# A nanobody against an XRE family regulator

The target is an XRE family transcriptional regulator from Burkholderiales, or possibly one domain of it. Its site combines a proline-rich loop near the N-terminus, a glutamine flanked by glycines where a helix ends, and a hydrophobic helix near the C-terminus.

Target sequence: MSRVSTPQVPKPEMPYPSLLGQVVKSERGHRGIDQASMAGFLGVSQSAYSRLESGDTTMNVWQLRLCATALGLSVSQLMAKVEVVARQIEGQGIEIVAERRTNPAAALIGLAILAAFLGS

Starting nanobody: QVQLVESGGGSVQPGGSLRLSCVVSGYTSSVLFTGWFRQVPGKGLEWVSGINPRNGISYYADSVKGRFTISQDNAKNTVYLQMNSLKPEDTAMYYCAAYGYSRSTRTYEWYWGKGTQVTVSS

Every structure and outcome here is a computer prediction, and binding has not been measured. Residues are numbered sequentially along each chain, with no antibody numbering scheme. Each design edits the parent sequence, meaning the best nanobody so far.

At the start, the nanobody's CDR3 touches all three parts of the site. CDR1 and CDR2 lie against the hydrophobic helix, while framework residues meet both that helix and the N-terminal loop.

## CDR3 and the edge of CDR2

What happens with Y to D at position 108, in CDR3? The design ranks lower. The parent's tyrosine rests against target Q92, and with aspartate the model cannot place the nanobody reliably. A short, charged side chain probably makes a poor substitute for a broad ring lying against glutamine.

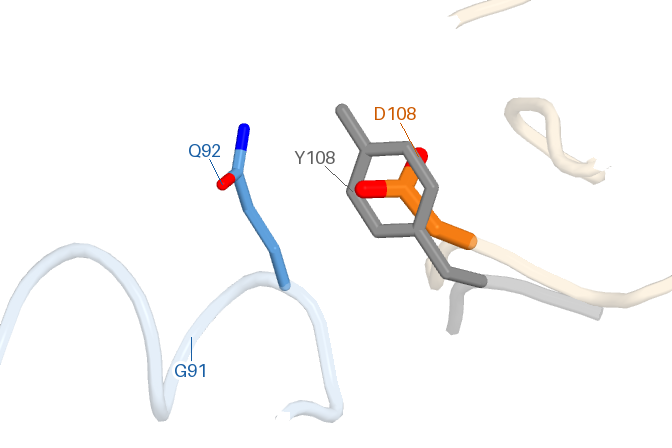
Y to D at position 108, overlaid on the parent's pose, with the old side chain gray, the new one orange, and target G91 and Q92 blue. Each close-up shows one of several predicted models, with close polar atoms joined by dashes; the discussion ignores those that don't recur across predictions.

How does the nanobody fare with I to K at position 57 and S to A at position 58? The modelled interface improves, and both edits enter the parent sequence. Neither CDR2 position has a steady contact with the target before or after, so the contacts do not explain the gain or show which edit supplies it.

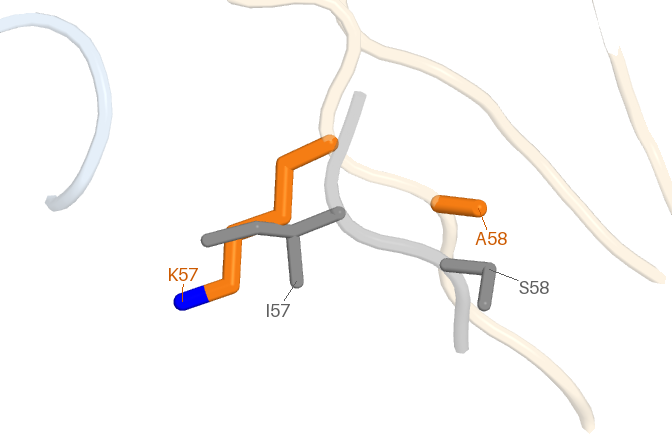
I to K at position 57 and S to A at position 58, with no target residue near enough to draw.

## The loops around target Q92 and the hydrophobic helix

What follows from L to F at position 32 together with Y to V at position 108? By the model, this design is far less likely to bind. In the parent, CDR1's L32 sits against target Q92 and I113, and Y108 also meets Q92. With one side chain enlarged and the other shortened, no dependable complex emerges. Either edit could be responsible.

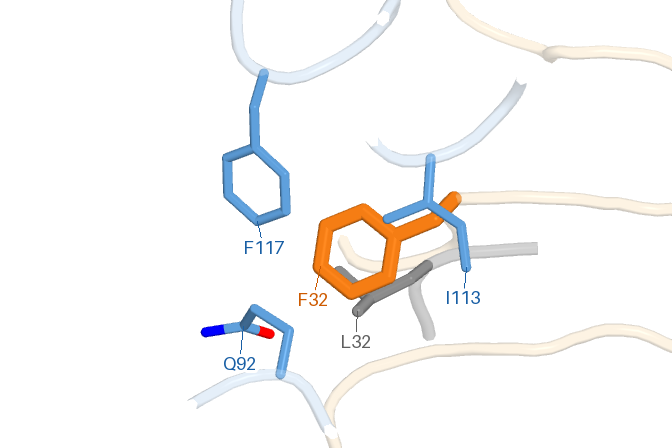
L to F at position 32, beside target Q92, I113 and F117.

And L to Y at position 32 alone? The modelled interaction gets much weaker. Where leucine bridges target Q92 and I113, tyrosine leaves the nanobody's placement uncertain. The likely reason is that a rigid ring with a polar tip fits badly into a space that suits a smaller aliphatic group.

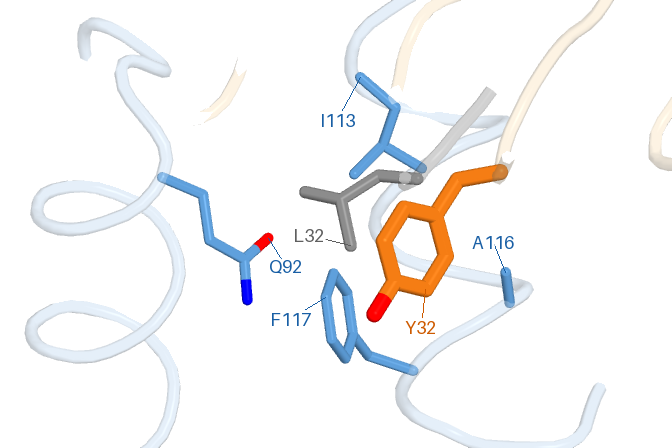
L to Y at position 32, with target Q92, I113, A116 and F117.

What is the effect of N to L at position 55 plus Y to L at position 108? The pair ranks far lower. The parent's N55 only brushes target A116, whereas Y108 lies against Q92, and the edited nanobody has no convincing position on the target. The earlier aspartate result casts suspicion on losing the tyrosine, although this design cannot separate the edits.

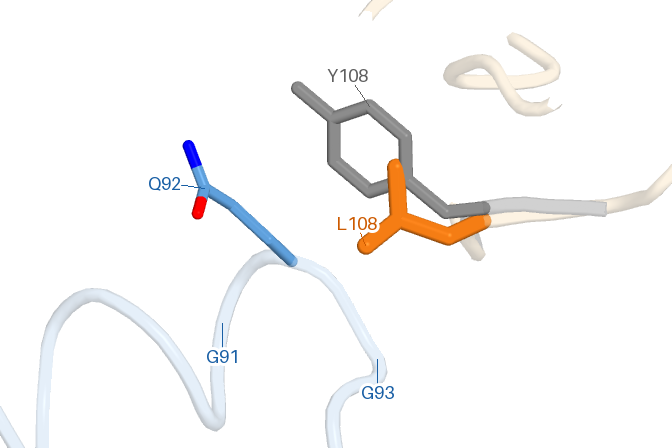
Y to L at position 108, overlaid on the parent's pose near target G91, Q92 and G93.

Where does Y to T at position 108 leave the interface? It deteriorates sharply in the model. Tyrosine's contact with target Q92 gives way to an unreliable pose. Threonine keeps a hydroxyl and adds no charge, which suggests that a hydroxyl is not enough without the ring's reach and flat surface.

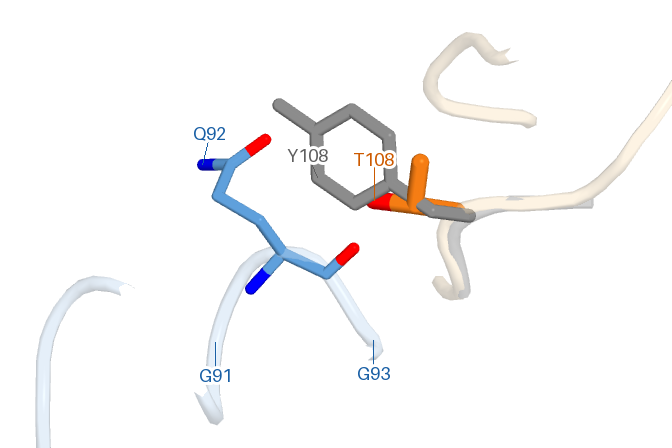
Y to T at position 108, next to target G91, Q92 and G93.

## CDR2 on the helix and CDR3 on the N-terminal loop

What comes of R to K at position 54 with A to S at position 58? The ranking is essentially unchanged, and the parent sequence stays. Arginine grazes target A116 and F117, lysine grazes only A116, and position 58 still has no steady partner. Exchanging long, positive side chains at the rim plausibly disturbs little. The result also hints that A58 is not essential to the earlier gain.

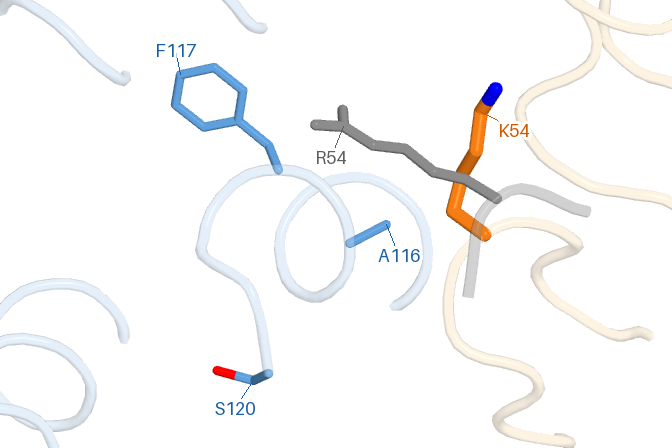
R to K at position 54, near target A116, F117 and S120.

How does the model respond to Y to L at position 99 and W to I at position 110? It finds the nanobody much less likely to bind. The parent's Y99 lies against target P12 and I113 and hydrogen-bonds to the backbone of Q92 and G93. Its W110 covers target V9 and I109 and bonds to the backbone of P10.

The replacements stay hydrophobic but have neither rings nor side-chain hydrogen-bonding groups. This may be why no trustworthy pose remains, though each edit's share is unknown.

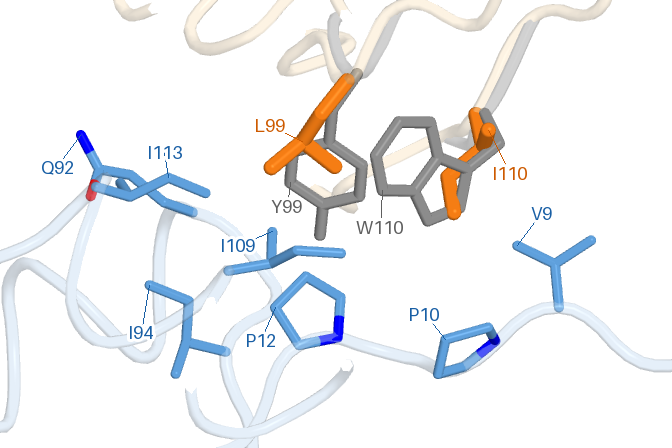
Y to L at position 99 and W to I at position 110, overlaid on the parent's pose among target V9, P10, P12, Q92, I109 and I113.

What about N to V at position 52? The modelled interaction gets stronger, and V52 is carried forward. In the parent, asparagine leans on target A116, while valine settles against A112. The nanobody's R54 now presses against A116, and its Y59 reaches target L108. A compact, nonpolar side chain seems well matched to this alanine-rich helix face, where the side chains offer an amide no polar partner.

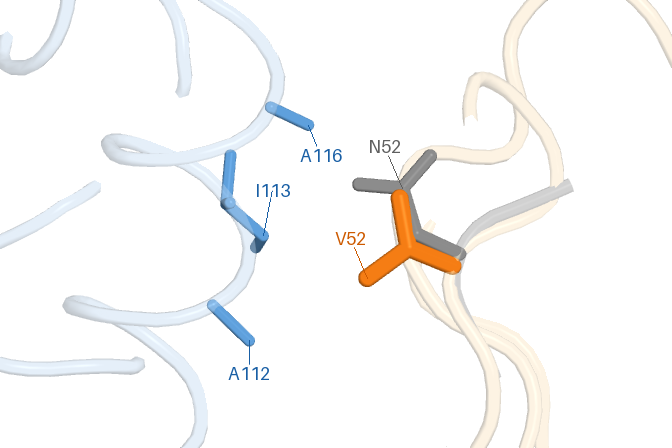
N to V at position 52, facing target A112, I113 and A116.

What results from Y to L at position 59 combined with W to Y at position 110? This design ranks higher and becomes the parent sequence. Position 59 keeps target A112 and trades L108 for I109. Position 110 keeps target V9 and trades I109 for P12.

Elsewhere, the nanobody's L45 gains target V9, W47 gains I109 and Y99 gains K11, while F33 loses A112. Leucine may suit the aliphatic helix while tyrosine suits the loop's proline, but neither edit can be credited alone.

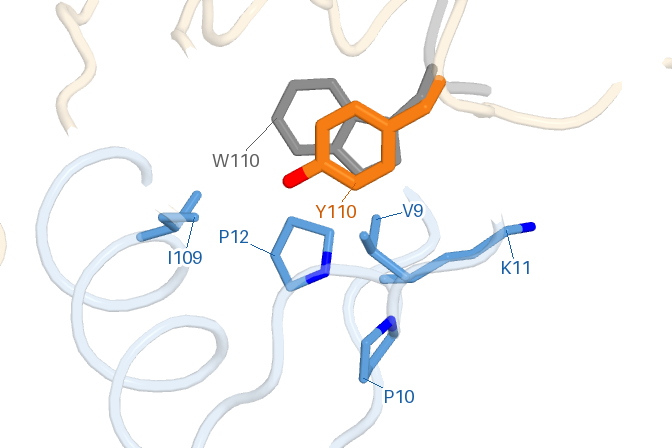
W to Y at position 110, with target V9, P10, K11, P12 and I109.

How does Y to R at position 110 compare? The modelled interface deteriorates greatly. Arginine touches target V9 and K11 and hydrogen-bonds to the V9 backbone, but gives up tyrosine's contact with P12. Although the nanobody's F37 and A97 gain contacts on that loop, W47 and L59 both lose target I109, and Y108 loses its backbone hydrogen bond to K11. The new bond apparently cannot repay the losses across the interface.

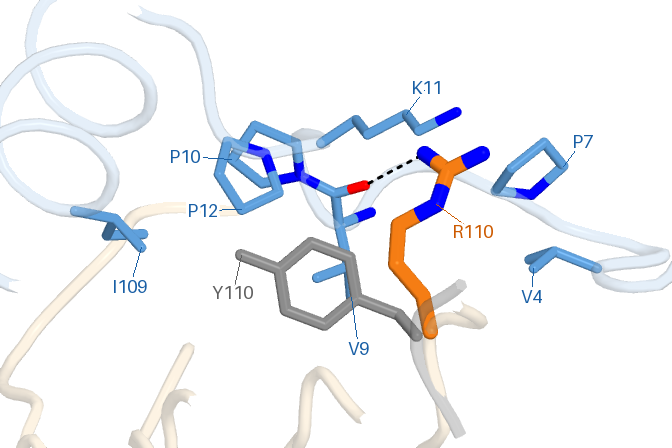
Y to R at position 110, among target P7, V9, K11, P12 and I109.

## The three CDRs across the site

What do L to K at position 32 and R to N at position 54 do together? They make binding far less likely, by the model. K32 still meets target Q92 but lacks leucine's contact with I113. N54 still meets target A116 but lacks arginine's hydrogen bond to its backbone. Placing a charge beside a hydrophobic helix and shortening a hydrogen-bond donor could both contribute.

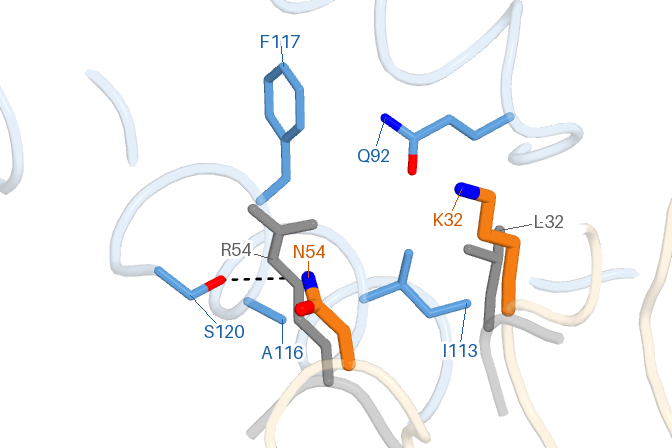
L to K at position 32 and R to N at position 54, with target Q92, I113, A116 and F117.

How does Y to H at position 108 turn out? It ranks far lower. Tyrosine covers target G91 and Q92 while its backbone hydrogen-bonds to K11. Histidine shifts to Q92 and G93 without that bond. The nanobody's F33 also loses target I113, W47 loses I109, and Y99 loses its bond to the Q92 backbone. A smaller, more polar ring seems unable to hold the surrounding interface in the same arrangement.

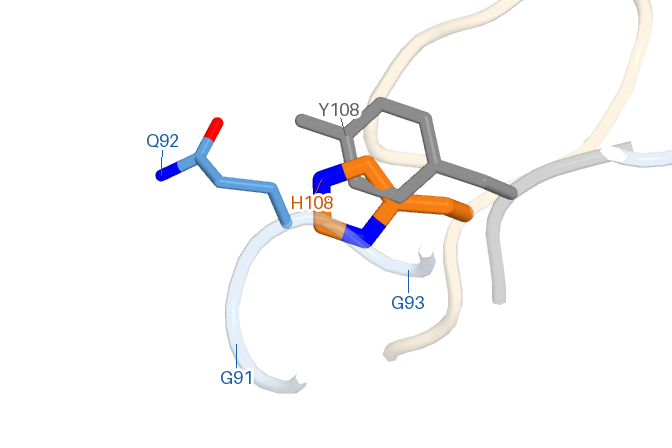
Y to H at position 108, against target G91, Q92 and G93.

What if Y to L at position 99 accompanies Y to W at position 108? The modelled interaction weakens greatly. Both parent tyrosines link the target's N-terminal loop to the region around Q92, with Y99 lying on K11 and P12 and bonding to the backbone of Q92 and G93. Without them, the model finds no reliable arrangement. Leucine's side chain cannot form such bonds and tryptophan may be too bulky, but their effects are not separable here.

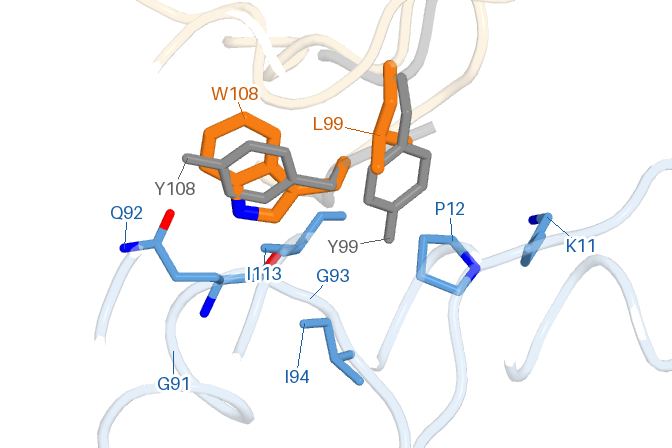
Y to L at position 99 and Y to W at position 108, near target K11, P12, G91, Q92 and G93.

What is the outcome of K to T at position 57 with Y to V at position 99? The design falls far below its parent. K57 has no steady target partner, whereas Y99 spans from target P12 to Q92, and the edited complex is too uncertain to read. Valine is probably too short for that span. Still, position 57 is part of an earlier gain, so its edit cannot be dismissed.

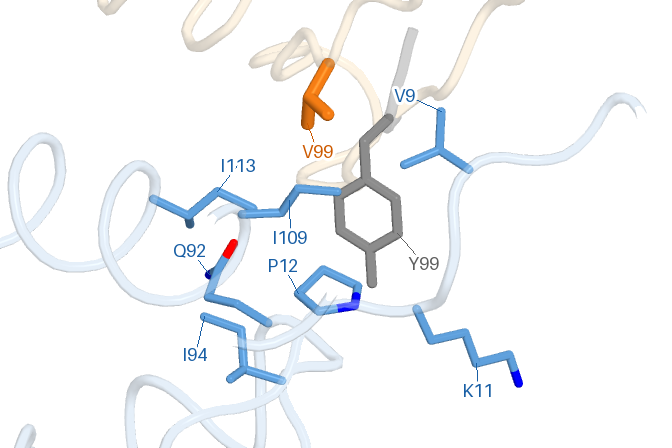
Y to V at position 99, amid target K11, P12, Q92, I94 and I113.

What happens on restoring two starting residues, with V to N at position 52 and Y to W at position 110? The modelled interface deteriorates markedly. N52 hydrogen-bonds to the backbone of target A112 in place of valine's nonpolar contact, and W110 exchanges target P12 for I109. The nanobody's L59 gains target L108, but L45 loses V9, W47 loses I109, and R54 loses its bond to A116. This fits the earlier benefit of valine, without isolating the role of Y110.

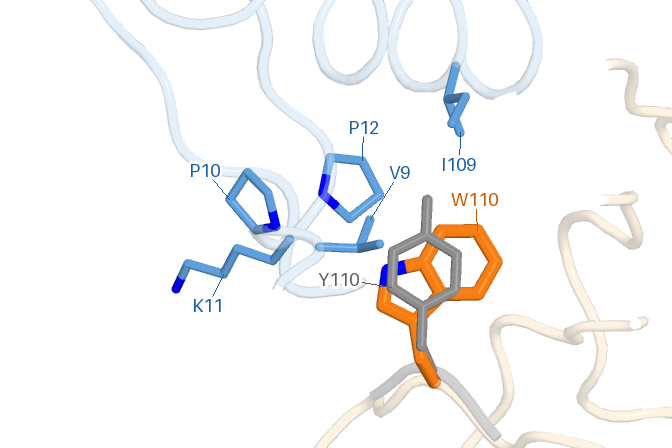
Y to W at position 110, alongside target V9, P10, K11, P12 and I109.

How do L to P at position 32 and F to Y at position 33 affect the design? The model rates it much less likely to bind. Proline only skims target Q92 and I113, leucine's partners, and Y33 keeps target I109 but loses I113. The nanobody's V52, Y99 and Y108 pick up contacts, yet W47 loses I109, and the bonds from R54 to A116 and Y99 to Q92 disappear. Proline may distort CDR1, or the added hydroxyl may sit poorly on the nonpolar helix.

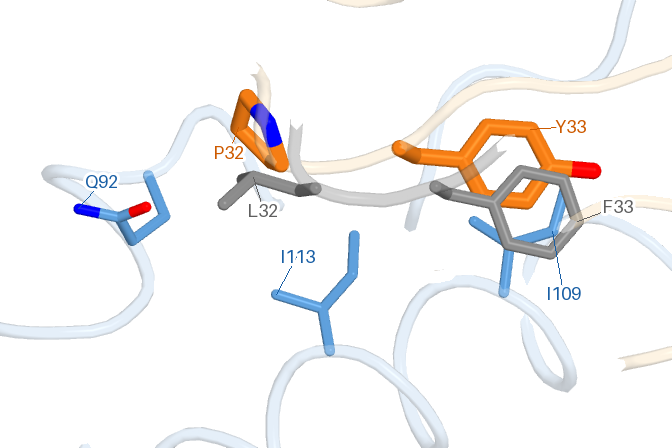
L to P at position 32 and F to Y at position 33, with target Q92, I109 and I113.

What does R to K at position 54 do by itself? The modelled interaction holds about level, and the parent keeps arginine. Lysine retains the contact with target A116 but drops the hydrogen bond to its backbone. That bond therefore seems dispensable, which points toward K32 as the costlier edit in its earlier pairing with N54.

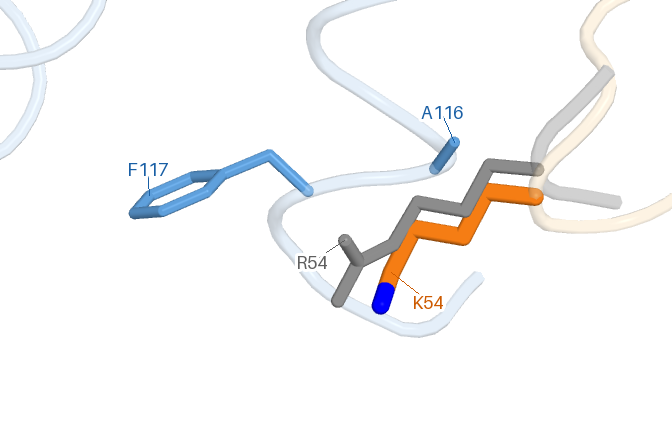
R to K at position 54, beside target A116 and F117.

## The whole interface

The best design carries N to V at position 52, I to K at position 57, S to A at position 58, Y to L at position 59 and W to Y at position 110. It ranks far higher than the starting nanobody, and its interface is predicted with moderate confidence.

Final nanobody: QVQLVESGGGSVQPGGSLRLSCVVSGYTSSVLFTGWFRQVPGKGLEWVSGIVPRNGKALYADSVKGRFTISQDNAKNTVYLQMNSLKPEDTAMYYCAAYGYSRSTRTYEYYWGKGTQVTVSS

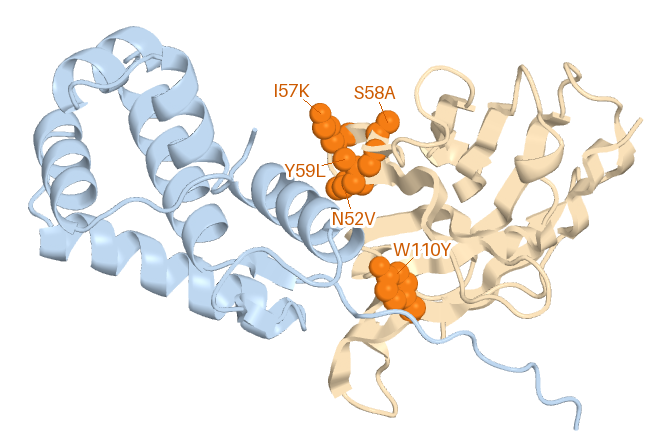
The final complex, with the target pale blue, the nanobody pale orange, and side chains that differ from the start as orange spheres.

Against the target's hydrophobic helix, the predictions favor a nonpolar nanobody surface: L32 and F33 by I113, W47 and L59 by I109, and a compact valine at position 52 by A112. Position 54, at the rim, accepts arginine or lysine. K57 and A58 are favored as a pair, for reasons the contacts do not reveal.

Along the target's N-terminal loop and around Q92, the predictions favor CDR3 tyrosines. Y99 and Y108 bridge the two regions through close packing and hydrogen bonds, while Y110 covers target V9 and P12, supported by framework F37, L45 and W112 at V9. The evidence is firmest for Y108, since Y99 is only ever edited alongside another position.

By the model, the edits to avoid are replacing Y108, putting tyrosine at position 32 or arginine at position 110, and probably placing other rings or a charge at position 32, or an aliphatic residue at position 99. Preserving the tyrosine bridges and the nonpolar cover over target I109 and I113 appears to matter more than adding an isolated hydrogen bond.